The target is a DnaJ domain-containing protein from an unclassified Sphingobium, possibly a single domain of it: MIKWRNLDDPYSDRLASVRAQTPHDILGVPADCTKTQARRAYLALVKTYHPDHADPFMAAYNQEMLKLVNQAYAHVSKQAV

The starting binder is a nanobody, numbered sequentially along its chain: EVQLVESGGGLVQAGGSLRLSCAASGRTDSIEYVGWFRQAPGKERTFVARIKWSSGSTYYADSVKGRFTISRDNAKNTVYLQMNSLKPEDTAIYYCAALVSISRFLLKLYWGQGTQVTVSS

Predicted starting complex, target first:
């Protein structure tokens, strides 16, 4: 079975780096962000990683990034005012 | 915002050689990997080889190891695929692809238009 191993390797390194970031860093927002700032950053990232029109060779990466973005937003939005 | 142009395809006899070129332009400083993929008629596109832009580290599909060599010209934004000991089963459209970091977290894969390689028996 031929695997997309070279693309998997770059994806694994990048995803490991993202998983090491704080939820605020993943969203690209300051630690004292408002709920509005968090929501705007979240929606922009969801649009970026949305599977519609995605290159099929990028689908696994984008799907995993969406999970991480969703998790980060859940944490940040609970703490923001 | 990365453009890729392949060249060097053609018709060659089995056992022969070809060298494909992939010229990259645009925001090439954000390229992380360049690779070659191929698509035979009626089949899905498959991986052939890749080179890491910064280090020159390479990786090959098992079907081409020992026959194909991917390389990069240090003076140019150009990647080559040297194809030796060609077989009819290597017949395909060959695509160059660049994996580009467009932000801290976003990777994007850019494709060339492809170049036809036909290996006759």
């Amino acid at each position: 079975m031929i695997k997309w191993r070279n693309l998997d390797d770059p994806y694994s390194d990048r995803l490991a780096s993202v998983r090491a970031q704080t939820p605020h860093d993943i969203l690209g927002v300051p630690a004292d962000c408002t709920k509005t700032q968090a929501r705007r950053a979240y929606l922009a990232l969801v649009k970026t990683y949305h599977p519609d029109h995605a290159d099929p060779f990028m689908a696994a990466y984008n799907q995993e990034m969406l999970k991480l973005v969703n998790q980060a937003y859940a944490h940040v939005s609970k703490q923001a005012v | 915002e990365v453009q890729l142009v392949e060249s060097g395809g053609g018709l060659v006899q089995a056992g022969g050689s070809l060298r494909l070129s992939c010229a990259a332009s645009g925001r090439t400083d954000s390229i992380e990997y360049v690779g070659w993929f191929r698509q035979a008629p009626g089949k899905e596109r498959t991986f052939v080889a890749r080179i890491k832009w910064s280090s020159g580290s390479t990786y090959y599909a098992d079907s081409v190891k020992g026959r194909f060599t991917i390389s990069r010209d240090n003076a140019k934004n150009t990647v080559y695929l040297q194809m030796n000991s060609l077989k009819p089963e290597d017949t395909a459209i060959y695509y160059c692809a660049a994996l580009v970091s467009i932000s801290r977290f976003l990777l994007k894969l850019y494709w060339g238009q492809g170049t036809q390689v036909t290996v006759s028996s």

The site combines the target's N-terminal loop, including Trp4 and Pro10, with helices carrying Arg14, Tyr49, Phe57 and Tyr61. The binder's CDR3 lies against the helices, CDR2 meets the loop, and framework residues cover target Trp4 and Phe57. Nothing here is measured in a lab: a computer model predicts every structure and calls every outcome.

## Mutant 1: positions 107 and 109

Changing leucine 107 to methionine and leucine 109 to phenylalanine, both in CDR3, leaves the mutant level with the parent sequence in silico. Met107 adds target Tyr11 to its contacts and Phe109 adds target Trp4, while binder Phe105 loses target Asp25. The extra hydrophobic reach brings no net gain, and neither edit is kept.

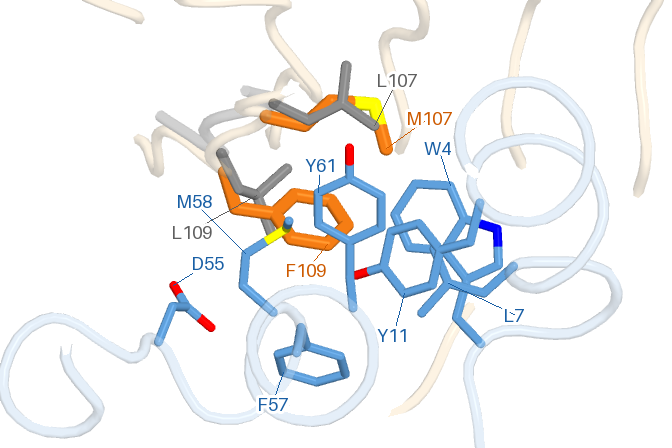
Leucine 107 to methionine and leucine 109 to phenylalanine near target Trp4, Tyr11 and Phe57, with old side chains gray, new ones orange and target residues blue. In every panel, a dashed line is a polar contact in that particular model; the description keeps to bonds found in a majority of the models.

## Mutant 2: positions 33 and 104

With tyrosine 33 to glycine in CDR1 and arginine 104 to phenylalanine in CDR3, the mutant outperforms in silico. Phe104 retains the backbone hydrogen bond to target Arg14 and adds packing against Ser17, Val18 and Gln21, a helix surface that plausibly suits a neutral ring. Gly33 gives up target Pro10, but binder Lys52 now reaches it and, like binder Arg50, hydrogen-bonds to the backbone of target Asp8. Either edit could be responsible, and both enter the parent sequence.

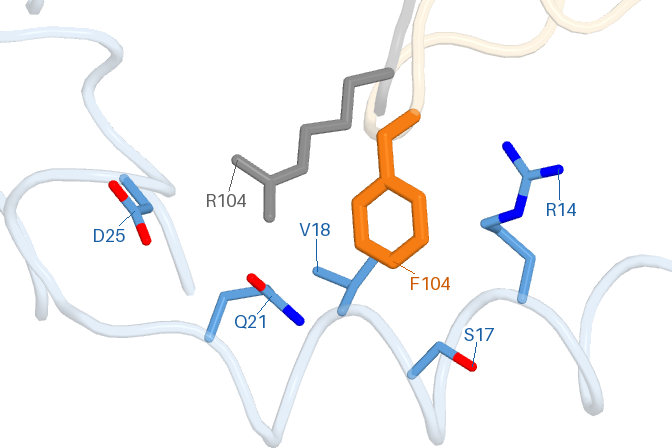
Arginine 104 to phenylalanine beside target Arg14, Ser17, Val18 and Gln21.

## Mutant 3: positions 29, 30, 52 and 104

This mutant combines aspartate 29 to serine and serine 30 to glycine in CDR1, lysine 52 to asparagine in CDR2, and phenylalanine 104 to arginine. It underperforms in silico and is dropped. Neither CDR1 position touches the target steadily, before or after. Asn52 loses all of lysine's contacts, including a salt bridge to target Asp13, and Arg104 gives up the helix packing. Either loss could explain the decline.

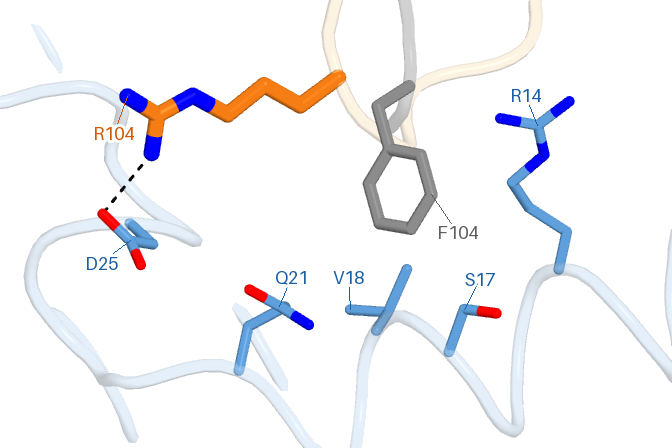
Phenylalanine 104 to arginine beside target Arg14, Ser17, Val18 and Gln21.

## Mutant 4: positions 106 and 109

Two CDR3 edits, leucine 106 to tyrosine and leucine 109 to tryptophan, underperform badly in silico and are set aside. The leucines rest against target Thr48 and Tyr49, and Asp55 and Met58, respectively. The mutant cannot be placed reliably, so no contacts show how the larger rings would sit.

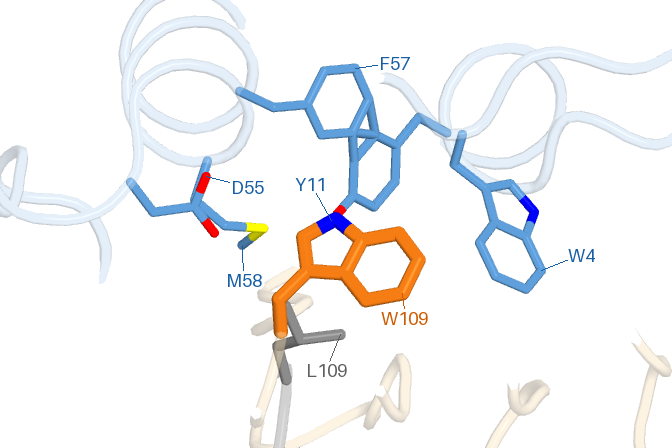
Leucine 109 to tryptophan, with target Trp4, Tyr11, Phe57 and Met58.

## Mutant 5: positions 50, 52, 106 and 109

Here arginine 50 to proline and lysine 52 to asparagine, both in CDR2, accompany leucine 106 to tyrosine and leucine 109 to tryptophan. The combination outperforms in silico and becomes the parent sequence.

The binder shifts, and CDR2 trades its hydrogen bonds to target Asp8 for the start of the target chain: Pro50 and Asn52 lie against Trp4, and Asn52 hydrogen-bonds to the backbone of Ile2. Tyr106 keeps leucine's packing partners. Trp109 adds target Trp4 and Phe57 and hydrogen-bonds to Tyr11, as an indole can and leucine's side chain cannot. The same CDR3 pair fares poorly alone in mutant 4, so its value appears to depend on the CDR2 edits.

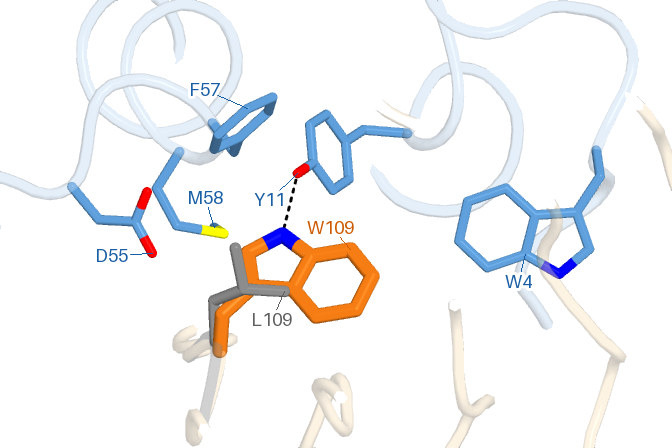
Leucine 109 to tryptophan among target Trp4, Tyr11, Asp55, Phe57 and Met58.

## Mutant 6: positions 59 and 107

Tyrosine 59 to tryptophan in CDR2, with leucine 107 to arginine, underperforms by a wide margin in silico and is discarded. No dependable pose emerges. In the parent sequence, Tyr59 lies along target Arg5, Asn6 and Leu7, and Leu107 sits among target Tyr11, Arg14 and Tyr61. A positive charge beside Arg14 may be unwelcome, though the bulkier ring at 59 could also contribute.

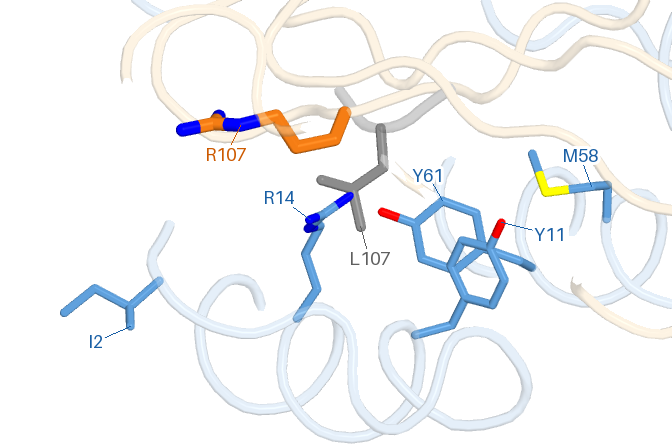
Leucine 107 to arginine, with target Tyr11, Arg14 and Tyr61.

## Mutant 7: position 101

On its own, serine 101 to lysine in CDR3 underperforms sharply in silico, so serine stays. Ser101 only grazes target Arg14, and the mutant has no trustworthy placement. A long, positive side chain probably crowds or repels that arginine.

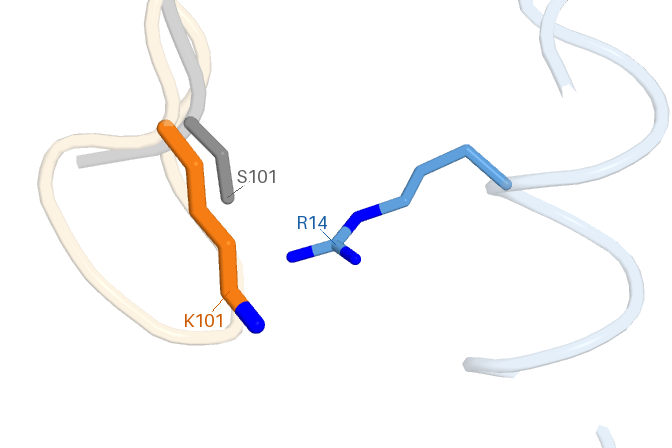
Serine 101 to lysine beside target Arg14.

## Mutant 8: positions 33, 50, 106 and 109

The edits are glycine 33 to tyrosine, proline 50 to arginine, tyrosine 106 to leucine and tryptophan 109 to leucine. Together these reversions underperform heavily in silico, and none is kept. In a shifted pose, Tyr33 regains target Pro10 and Leu106 retains its partners, but Arg50 leaves target Trp4 for Asn6. Leu109 loses target Trp4, Phe57 and the Tyr11 hydrogen bond. Poorer coverage of Trp4 is one plausible cause.

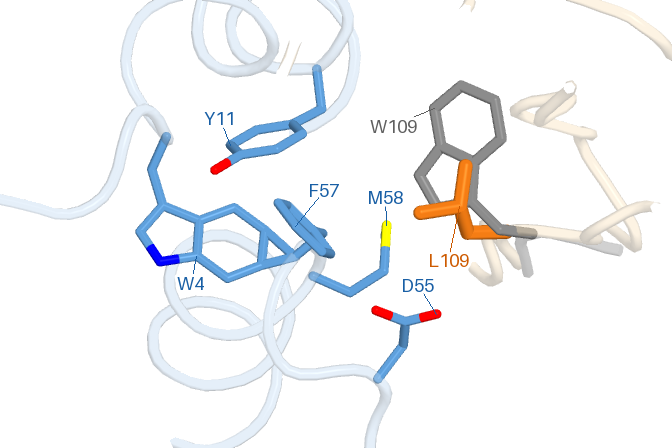
Tryptophan 109 to leucine among target Trp4, Tyr11, Phe57 and Met58.

## Mutant 9: position 50

Proline 50 to serine greatly underperforms in silico and is not retained. Pro50 sits against target Trp4, whereas the serine mutant finds no convincing pose. Proline's rigid, nonpolar ring may both brace CDR2 and give the indole a surface to rest on.

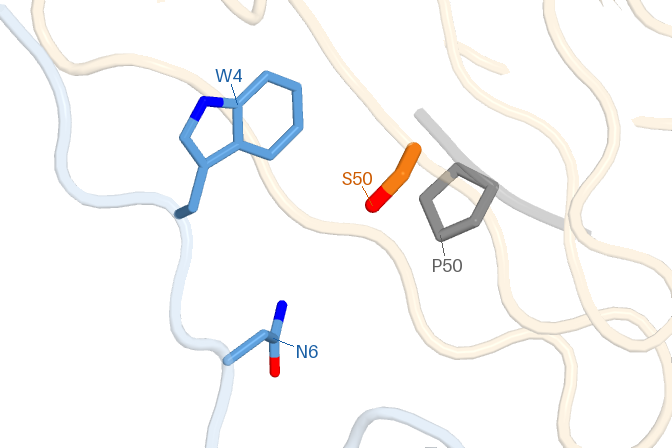
Proline 50 to serine, with target Trp4 and Asn6.

## Mutant 10: position 104

Phenylalanine 104 to tyrosine ties with the parent sequence in silico, and phenylalanine remains. Tyr104 preserves the backbone hydrogen bond to target Arg14 but exchanges packing on Ser17, Val18 and Gln21 for a hydrogen bond to Ser17. Binder Leu99 also loses target Tyr11. The polar gain seems to roughly offset the lost packing.

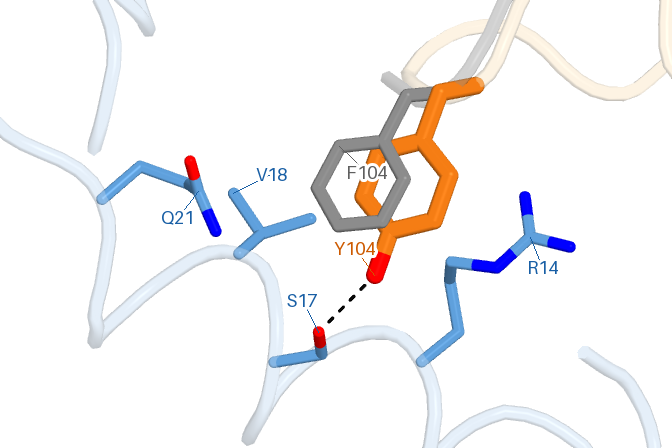
Phenylalanine 104 to tyrosine beside target Ser17, Val18 and Gln21.

## Mutant 11: positions 59 and 106

Pairing tyrosine 59 to asparagine with tyrosine 106 to aspartate gives a mutant that underperforms severely in silico and is dropped. The binder moves, leaving Asn59 just brushing target Ile2 and Asp106 in faint contact with target Tyr49 and Tyr61. Binder Pro50 comes off target Trp4, and binder Trp111 loses its hydrogen bond to target Asp55. Short polar side chains likely offer too little packing surface at one or both positions.

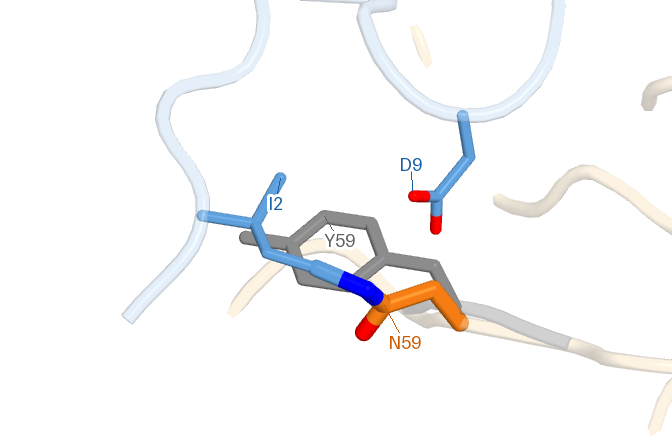
Tyrosine 59 to asparagine near target Ile2 and Asp9, with the old binder laid onto the new pose.

## Mutant 12: positions 59 and 99

Tyrosine 59 to phenylalanine, plus leucine 99 to arginine in CDR3, strongly underperforms in silico, and the parent sequence stands. The mutant's placement is too uncertain to read. Leu99 normally nestles among target Ile2, Trp4 and Tyr11, so a charge in that hydrophobic cluster is a likelier cause than the missing hydroxyl at 59, although neither is tested alone.

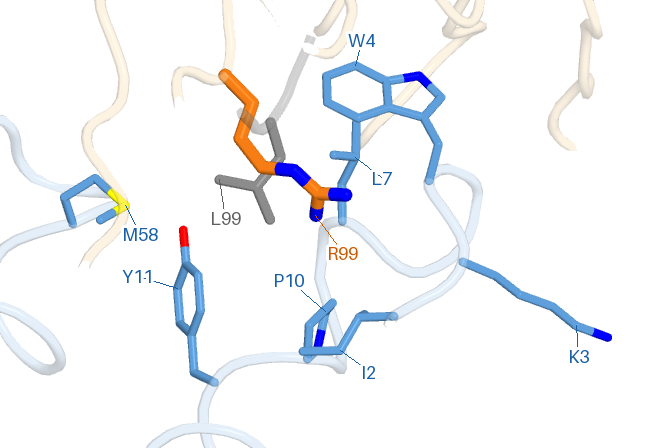
Leucine 99 to arginine, with target Ile2, Trp4 and Tyr11.

## Mutant 13: positions 50, 51, 54 and 104

Three CDR2 edits, proline 50 to valine, isoleucine 51 to asparagine and serine 54 to glycine, join phenylalanine 104 to tryptophan. In silico the mutant underperforms by a long way, and it is not carried forward. The pose changes and none of the three CDR2 positions holds a steady contact, removing proline's packing on target Trp4. Trp104 keeps target Arg14 and Gln21 but loses Ser17 and Val18, while binder Phe105 leaves target Gln21 and Asp25. Both ends of the interface thin out, so the cost cannot be assigned to one edit.

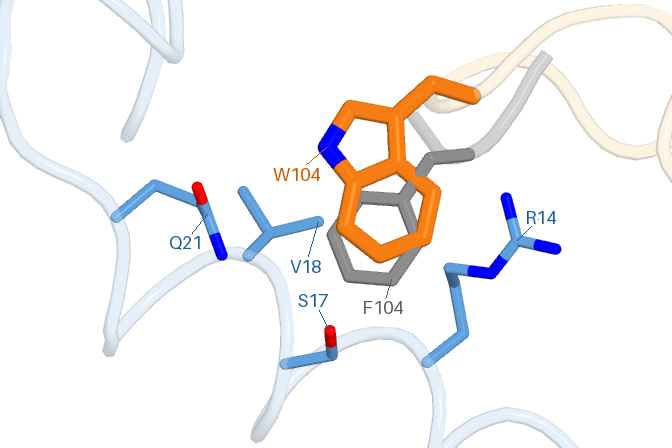
Phenylalanine 104 to tryptophan beside target Arg14, Ser17, Val18 and Gln21.

## Mutant 14: position 59

Tyrosine 59 to leucine outperforms by a large margin in silico and joins the parent sequence. Where tyrosine runs along target Arg5, Asn6 and Leu7, leucine contacts Trp4 and Asn6. Binder Phe104 also gains packing on target Arg14, while binder Trp109 loses target Asp55. This edit earns the credit alone, probably because a compact, branched hydrophobic side chain fits better against Trp4.

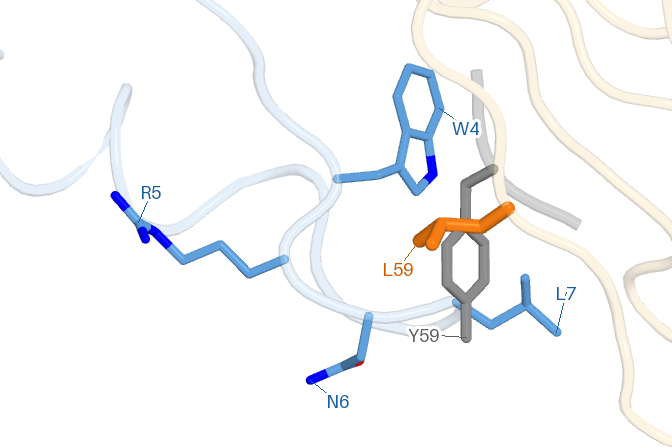
Tyrosine 59 to leucine beside target Trp4, Arg5, Asn6 and Leu7.

## Mutant 15: positions 59 and 109

Reverting leucine 59 to tyrosine and tryptophan 109 to leucine underperforms steeply in silico, so both reversions are dropped. Tyr59 scarcely reaches target Asn6, and Leu109 lacks tryptophan's contacts with target Trp4, Phe57 and Tyr11. Binder Phe47 and Pro50 also lose target Leu7. Both edited positions release Trp4, but undoing the gain at 59 might alone explain the decline.

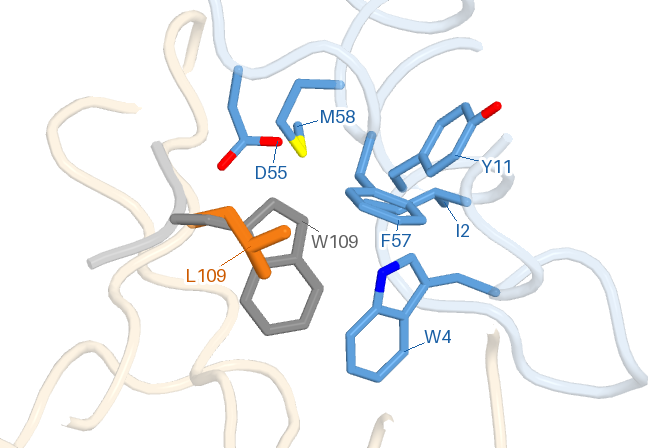
Tryptophan 109 to leucine among target Trp4, Tyr11, Phe57 and Met58.

## Mutant 16: positions 33, 105, 106 and 109

Glycine 33 to tyrosine comes with three CDR3 edits: phenylalanine 105 to proline, tyrosine 106 to glutamine and tryptophan 109 to leucine. The mutant underperforms drastically in silico and is not kept. In the altered pose, Tyr33 reaches target Pro10 and Gln106 still touches target Thr48. Pro105 keeps its backbone hydrogen bonds to target Tyr49 and Tyr61 but vacates Val18, Gln21, Asp25 and Ile26. Leu109 loses target Phe57 and the Tyr11 hydrogen bond. Losing the large rings at 105 and 109 probably matters, though the edits are not separated.

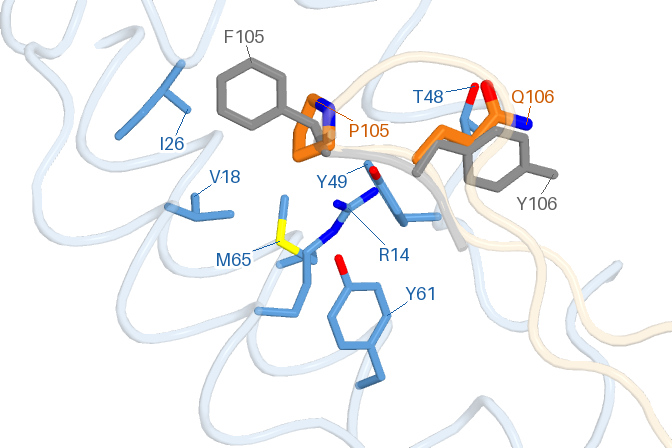
Phenylalanine 105 to proline and tyrosine 106 to glutamine near target Val18, Ile26, Thr48 and Tyr49.

## The resulting design

Mutant 14 is the best overall, far outperforming the starting binder in silico with a confidently predicted interface. It carries Gly33, Pro50, Asn52, Leu59, Phe104, Tyr106 and Trp109.

Its sequence is: EVQLVESGGGLVQAGGSLRLSCAASGRTDSIEGVGWFRQAPGKERTFVAPINWSSGSTLYADSVKGRFTISRDNAKNTVYLQMNSLKPEDTAIYYCAALVSISFFYLKWYWGQGTQVTVSS

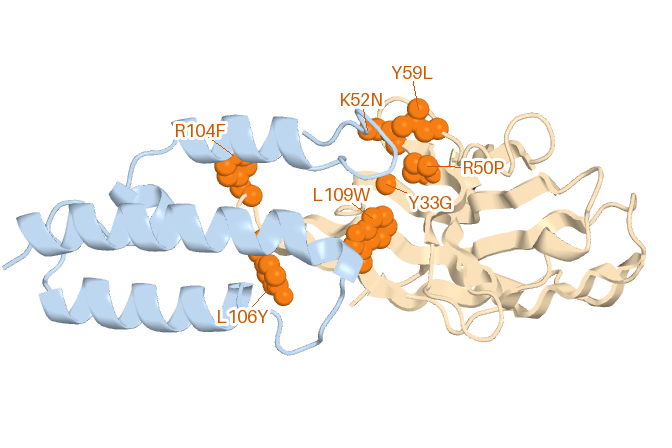
The whole final complex, with the target pale blue, the binder pale orange and side chains that differ from the start as orange spheres.

## What the target wants

The predictions favor a close, largely nonpolar surround for target Trp4, formed by binder Phe47, Pro50, Asn52, Leu59 and Trp109. Single edits support proline at 50 and leucine at 59. Tryptophan at 109 links Trp4 to target Tyr11, Phe57 and Met58, but is favored only alongside the CDR2 edits.

Along the helices, they favor phenylalanine or tyrosine at binder position 104, phenylalanine at 105 against target Val18 and Ile26, and hydrophobic side chains at 99 and 107. The best design also keeps binder Glu32 and Ser101 on target Arg14, and its framework residues Phe37, Arg45 and Trp111 on target Phe57.

The clearest edits to avoid in the binder are lysine at 101 and serine at 50. Arginine at 99 or 107, short polar residues at 59 or 106, and proline at 105 are also suspect, though they appear only in combinations. Whether any of these designs really binds remains untested.